# Nanobody variants against eIF2α

The target was translation initiation factor 2 subunit alpha (eIF2α) from Pyrococcus abyssi.

Target sequence: AREYPEEGEFVVATVKRIHNYGAFLELDEYPGKEAFMHISEVASTWVRNIRDYLKEGQKVVAKVIRVDPRKGHIDLSLRRVTQQQRKAKLQEFKRAQKAENLLKLAAEKLGKDFETAWREVWVPLEEEWGEVYAAFEDAAKDGIDVLKGHVPDEWLPVLKEIIDNYVEVPTVTIDAEFEITVPKPNGVEIIKEALIRARDRANKEKDVEVKFTYLGAPRYRIDITAPDYYKAEEVLESIAEEILRVIKEAGGEATLLRKEK

Starting nanobody, numbered sequentially rather than by an antibody scheme: QVQLQESGGGLVQAGGSLRLSCAASGDRFIYFAMGWYRQAPGKEREFVAAITSGGSTYYADSVKGRFTISRDNAKNTVYLQMNSLKPEDTAVYYCAASVSGFWSGGVPDEYSYWGQGTQVTVSS

In silico complex, binder last:
């Protein structure tokens, strides 16, 4: 961890004081460092009132445009940060904060101070995964044993508890449509029962969520959320086979329609 | 996993006060940021107030000066003191929590845990 940011680096900063000519910010990632953002760097348009853009306590993503470590001067720019860069940096910062807070909770449960948790857990996981939260996500998805050999074994039970409780498994969502008809007086109820049964069965699987949406006869949309695309497609195929069979047995027709990608 | 339950809603006359509570169960949430959001019928859920894990507070302009958010980490509870209530404050109020511990403009998708909501109705 460097004492000062590099010129061109994107940083998270908290607005501390606002003046007509600019704002002073603390660098969240560089403890004890204060930076300045001139009013001309707040937005790409002319800024009449800086308080229309910034408020005290607000966290922002800014680009470091000048660093003078000898005088302790750091200059920041908001206008030189694209929306995509802001979103990516903020997400990175959020994930780091989540990991740090979860590690603090784990350390508290294990009776260790945070300096020990940092040295024994944070540093090795950051080195191996590049990002500690990513290691937590892998453990949530594939089990705590992915961390064996990277952190002392005494951490594994408490980390498993914390990760199971607070770390969401990354998921994907796919969608498709069914065309379903049952030419009977009670056709709608037959279709509804088939869809509900298939949905409820699939929703019993861990980390799988299935939802049907009626689009207007004869169209129904299915949304499947699952840990990866292979699992999502597997669930879709299983549901499609069940629905096609049940509807055909009832004297109807069902067809699965895929979106082109 | 943390679970959130709001209480303290109800019917109150304009100019009156209510105190909402949000009790969290599960692990201690001292490292979480907490927030209150509200949703009136036919409108989008809007930010009301937030408190970071470090105790810094933020308010929507429409409630600033009238509402106060606070937390009691020993009780795992967040409060919203609502004074000088107006009919436009009528809404379902939701408590929300974020493991990140900070506030970045009150965007609802930064909060992973939500309560069921409590109704606040302010009559003329």
């Amino acid at each position: 961890a460097r004492e000062y940011p590099e010129e061109g680096e994107f940083v998270v900063a908290t607005v501390k004081r606002i003046h007509n000519y600019g704002a002073f910010l603390e660098l969240d990632e560089y403890p004890g460092k204060e930076a300045f953002m001139h009013i001309s760097e707040v937005a790409s348009t002319w800024v009449r009132n800086i308080r229309d853009y910034l408020k005290e306590g607000q966290k922002v993503v800014a680009k470091v445009i000048r660093v003078d470590p000898r005088k302790g001067h750091i200059d920041l720019s908001l206008r030189r940060v694209t929306q995509q860069q802001r979103k990516a940096k903020l997400q990175e910062f959020k994930r780091a904060q989540k990991a740090e807070n979860l590690l603090k909770l784990a350390a508290e449960k294990l009776g260790k101070d945070f300096e020990t948790a940092w040295r024994e857990v944070w540093v090795p996981l950051e080195e191996e995964w590049g990002e500690v939260y990513a290691a937590f996500e892998d453990a949530a998805k594939d089990g705590i044993d992915v961390l064996k050999g990277h952190v002392p074994d005494e951490w594994l039970p408490v980390l498993k508890e914390i990760i199971d409780n607070y770390v969401e498994v990354p998921t994907v969502t796919i969608d498709a449509e069914f065309e379903i008809t049952v030419p009977k007086p009670n056709g709608v109820e037959i279709i509804k029962e088939a869809l509900i049964r298939a949905r409820d069965r699939a929703n019993k699987e861990k980390d799988v969520e299935v939802k049907f949406t009626y689009l207007g006869a004869p169209r129904y949309r299915i949304d499947i959320t699952a840990p990866d695309y292979y699992k999502a497609e597997e669930v879709l195929e299983s549901i499609a086979e069940e629905i096609l069979r049940v509807i055909k047995e009832a004297g109807g027709e069902a067809t699965l329609l895929r979106k082109e990608k | 996993q943390v679970q959130l339950q709001e209480s303290g809603g109800g019917l109150v006359q304009a100019g009156g006060s209510l105190r909402l509570s949000c009790a969290a169960s599960g692990d201690r949430f001292i490292y979480f940021a907490m927030g209150w959001y509200r949703q009136a019928p036919g409108k989008e859920r809007e930010f009301v107030a937030a408190i970071t894990s470090g105790g810094s507070t933020y308010y929507a302009d429409s409630v600033k000066g009238r509402f106060t958010i606070s937390r009691d980490n020993a009780k795992n509870t967040v409060y919203l003191q609502m004074n000088s209530l107006k009919p436009e404050d009528t809404a379902v109020y939701y408590c929300a929590a974020s493991v990140s511990g900070f506030w970045s403009g009150g965007v609802p998708d930064e909060y992973s845990y939500w309560g069921q909501g409590t109704q606040v109705t302010v009559s003329s």

All structures were predicted, and every binding outcome was computed from their interfaces rather than measured.

## CDR2 and the charged contacts of CDR1 and CDR3

Design 1 made the substitution Y58H in CDR2, where the binder's Tyr58 rested against target Gly57. Predicted affinity was lower than for the starting nanobody, which remained the baseline. The variant could not be placed reliably on the target, so the reason was uncertain; the smaller ring may have covered the backbone at glycine less well.

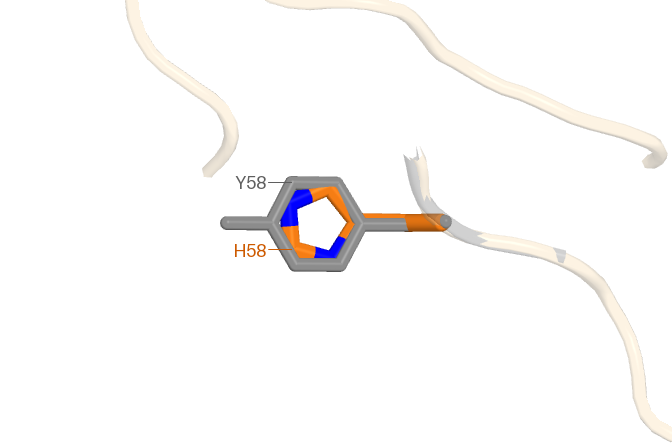
Y58H, with the old binder overlaid on the new pose, the old side chain gray and the new orange; target residues, blue in close-ups, are too distant to appear. Throughout, dashed lines are the polar contacts of just the one model drawn; the text follows the consensus of the predictions, so the two can differ.

Design 2 paired Y58Q, at that same contact, with E110D in CDR3, where Glu110 formed a salt bridge with target Lys94. Predicted affinity was probably lower, and neither substitution was kept. No dependable pose emerged. Losing the ring or shortening the acid's reach could each have contributed.

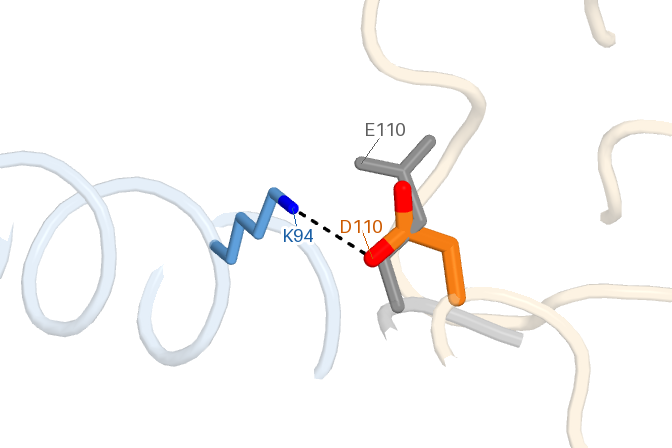
E110D, shown with target Lys94.

Design 3 combined D27L and R28H in CDR1 with S104L in CDR3. The binder's Asp27 had paired with target Lys109, hydrogen-bonded to Tyr166 and lain against Leu105 and Tyr166, though near the like-charged Glu161. Its Arg28 had paired with target Glu108, while its Ser104 only grazed Lys94. The design had lower predicted affinity and was dropped. Its position on the target was unresolved, but removing the charges behind those salt bridges was a plausible cost.

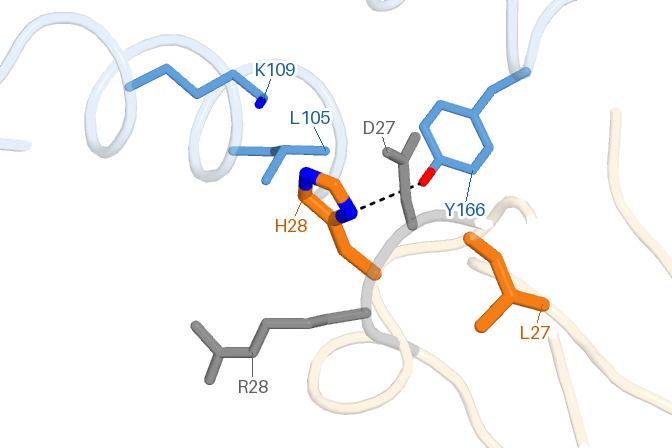
D27L and R28H with target Leu105, Lys109 and Tyr166, the old binder overlaid on the new pose.

## The loops along the target's helices

Design 4 introduced F102M, S112D and Y113W in CDR3. The binder's Phe102 had sat among target Lys59, Leu90, Phe93, Lys94 and Gln97; its Ser112 had no lasting partner, and its Tyr113 leaned on target Tyr166. Predicted affinity was higher, and this became the baseline.

Met102 touched only target Phe93, Asp112 formed a salt bridge with target Lys98, and Trp113 stayed against Tyr166. Backbone hydrogen bonds appeared to target Lys94, Asn165 and Tyr166, while the binder's Glu110 lost its salt bridge. An added acid plausibly suited this lysine-rich helix, although the larger ring or flexible methionine could also have helped.

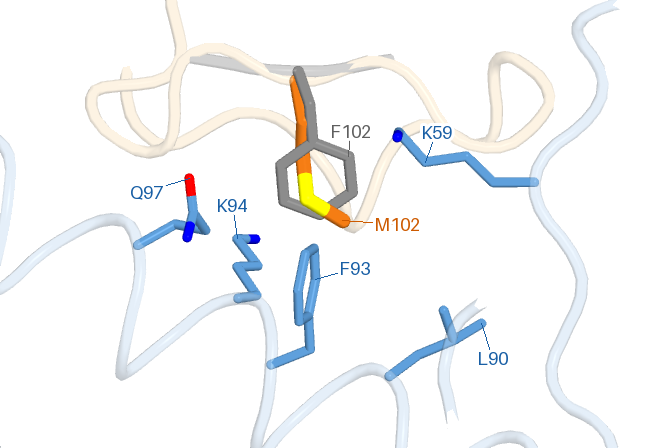
F102M with target Lys59, Leu90, Phe93, Lys94 and Gln97.

Design 5 carried E110Y and D112E. In the baseline, the binder's Glu110 made a backbone hydrogen bond with target Lys94, and its Asp112 paired with Lys98. Predicted affinity came out far lower, so the baseline stood. There was no trustworthy pose to inspect. Glutamate preserved the charge at 112, which suggested that either its extra length or the bulky, neutral tyrosine at 110 was poorly tolerated.

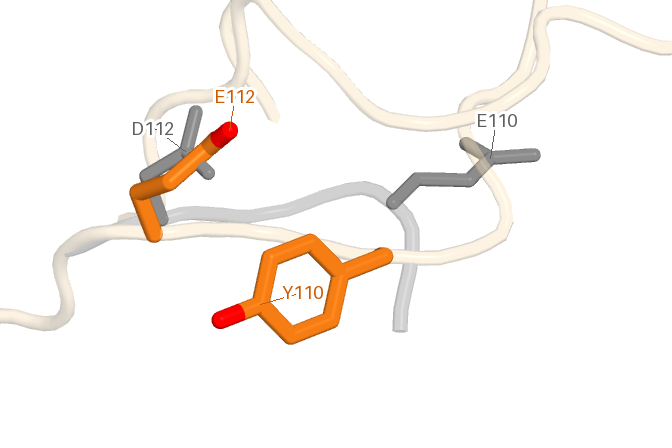
D112E and E110Y, the old binder overlaid on the new pose, with no target residue near enough to draw.

Design 6 joined Y31T in CDR1 to the reversions M102F and D112S. The binder's Tyr31 had lain against target Asn101, Lys104 and Leu105, with a backbone hydrogen bond to Asn101. Its Met102 had touched Phe93, and its Asp112 had paired with Lys98. Far lower predicted affinity ruled the design out, and its placement was uncertain. Threonine offered much less packing surface than tyrosine, but the reversions could equally have been responsible.

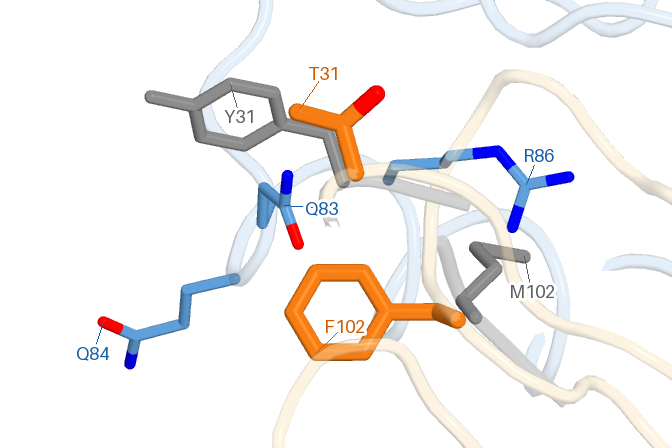
M102F and Y31T with target Gln83, Gln84 and Arg86, the old binder overlaid on the new pose.

Design 7 altered the same contacts with Y31R, M102F and D112S. Predicted affinity was again far lower than the baseline's, and nothing was kept. No clear binding mode was found. Arginine near target Lys104 might have been repelled, though the reversions again confounded the comparison.

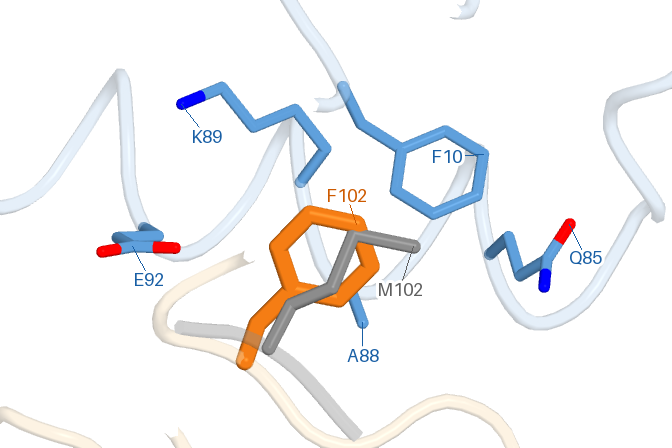
M102F with target Phe10, Gln85, Ala88, Lys89 and Glu92, the old binder overlaid on the new pose.

Design 8 combined D27N with M102F and D112S. Besides the Phe93 and Lys98 contacts, this involved the binder acid that paired with target Lys109 and hydrogen-bonded to Tyr166. It too was set aside with far lower predicted affinity and no reliable pose. Asparagine could not form a salt bridge, but the simplest reading of designs 6 to 8 was that their shared reversions were costly, perhaps by leaving target Lys98 without its partner.

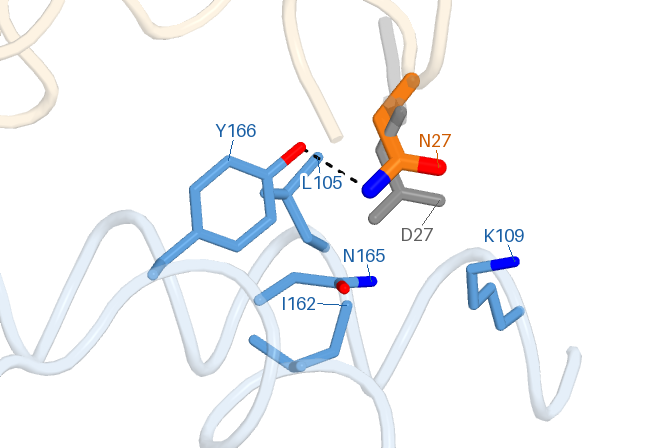
D27N with target Leu105, Lys109, Ile162, Asn165 and Tyr166.

## Around target Leu102 and Leu105

Design 9 made R28I in CDR1, with V99L and G105E in CDR3. The binder's Arg28 had paired with target Glu108, and its Gly105 had no consistent contact. Its Val99 had touched target Lys98 and Leu102 and made a backbone hydrogen bond to Asn101. Predicted affinity was far higher, and all three substitutions entered the baseline.

Ile28 settled against target Leu105 and Tyr166, Leu99 kept valine's partners, and Glu105 formed a salt bridge with target Lys55. Fuller hydrophobic packing and the new charge pair seemed to outweigh the lost Glu108 bridge and some contacts given up by the binder's Asp27 and Tyr31.

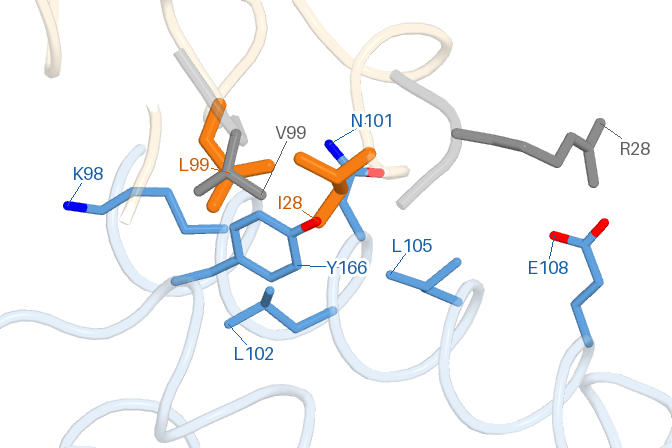
V99L and R28I with target Lys98, Asn101, Leu102, Leu105, Glu108 and Tyr166.

Design 10 carried L99F and S104Q. The binder's Leu99 had nestled against target Lys98 and Leu102, while its Ser104 had no regular partner. Predicted affinity was lower, and the baseline held. Phe99 retained leucine's contacts and Gln104 hydrogen-bonded to target Arg86, but the binder's Val2 lost contact with Tyr166, and its Ile28 with Leu105. The ring may have been too bulky, though its effect was inseparable from glutamine's.

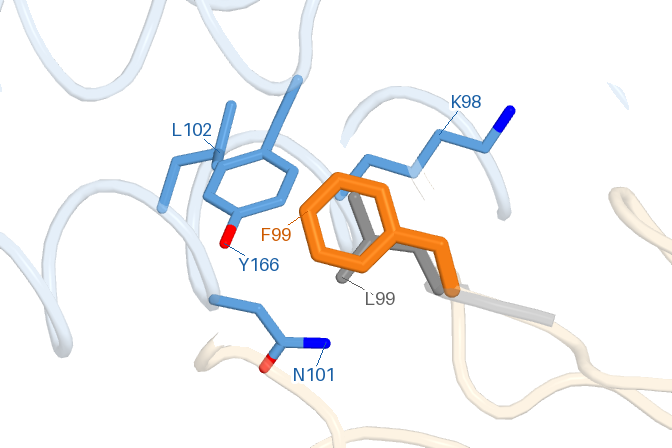
L99F with target Lys98, Asn101, Leu102 and Tyr166.

Design 11 put L99E at that same site and added E105D, where the binder's Glu105 paired with target Lys55. With far lower predicted affinity, it was discarded. The pose shifted: Asp105 still reached Lys55, and Glu99 gained a salt bridge with target Lys98 but lost the Leu102 contact and the Asn101 hydrogen bond. A charge pair apparently could not replace nonpolar packing here.

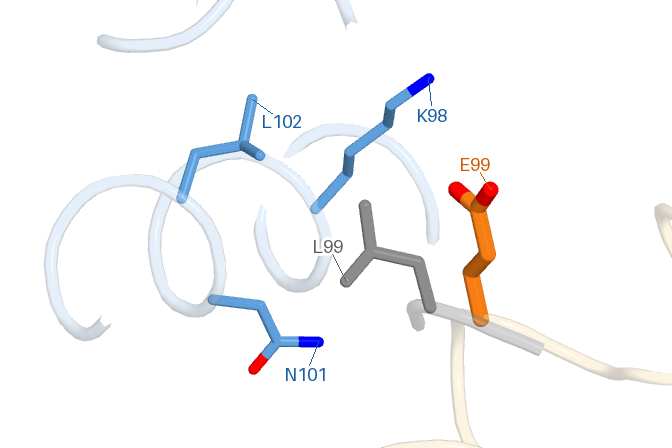
L99E with target Lys98, Asn101 and Leu102.

Design 12 made L99V alone, shortening the side chain that lay against target Lys98 and Leu102. Predicted affinity was far lower, so leucine stayed. Val99 kept Lys98 and the backbone bond to Asn101 but no longer reached Leu102, and the binder's Asp27 lost a hydrogen bond to Tyr166. This comparison isolated leucine's importance, which probably came from its longer reach.

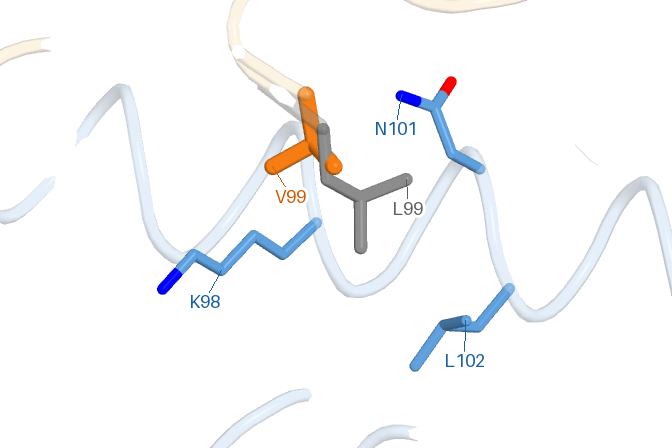
L99V with target Lys98, Asn101 and Leu102.

## Around target Glu108, Leu90 and Phe93

Design 13 introduced I30R in CDR1 and S104V in CDR3, where neither old residue touched the target consistently. Higher predicted affinity made it the baseline. Arg30 formed a salt bridge with target Glu108, once the partner of binder Arg28, and Val104 met target Leu90. The binder's Asp27 also regained contact with Leu105. Either substitution could have helped by putting an idle position to use.

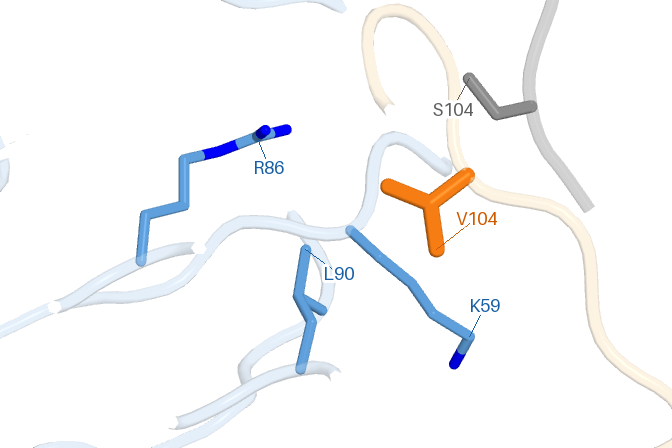
S104V with target Lys59, Arg86 and Leu90.

Design 14 made M102E, where the binder's Met102 now lay against target Lys59, Phe93 and Lys94. Predicted affinity was essentially unchanged, and methionine was retained. Glu102 still touched Phe93 and formed a salt bridge with Lys59, which may have offset the reduced packing.

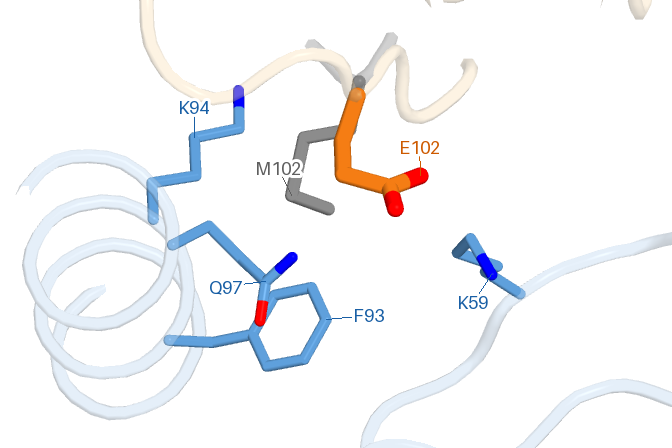
M102E with target Lys59, Phe93, Lys94 and Gln97.

## The whole interface

Design 13 was the best overall, with a confidently modelled interface and far higher predicted affinity than the start. It carried R28I, I30R, V99L, F102M, S104V, G105E, S112D and Y113W.

Final sequence: QVQLQESGGGLVQAGGSLRLSCAASGDIFRYFAMGWYRQAPGKEREFVAAITSGGSTYYADSVKGRFTISRDNAKNTVYLQMNSLKPEDTAVYYCAASLSGMWVEGVPDEYDWWGQGTQVTVSS

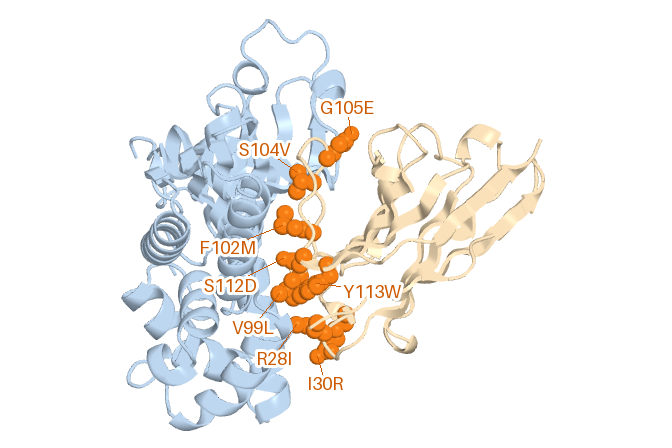
The final complex, with the target pale blue, the binder pale orange and side chains that differ from the start as orange spheres.

The predictions favored nonpolar packing along the target's helices, flanked by complementary charges. The clearest preference was for leucine at binder position 99, against target Lys98 and Leu102. Other packing contacts were supported only by grouped substitutions: binder Ile28 on target Leu105 and Tyr166, Trp113 on Tyr166, and Val104 on Leu90. With the same caveat, the favored designs had binder acids at 27, 105 and 112 facing target Lys109, Lys55 and Lys98, and arginine at 30 facing Glu108. Binder position 102 accepted methionine or glutamate, both touching target Phe93.

The predictions argued against shortening binder Leu99 and, less directly, against making it aromatic or charged. They also disfavored histidine in place of Tyr58 in the starting nanobody, and every combination that replaced the binder's Asp27, Tyr31 or Asp112.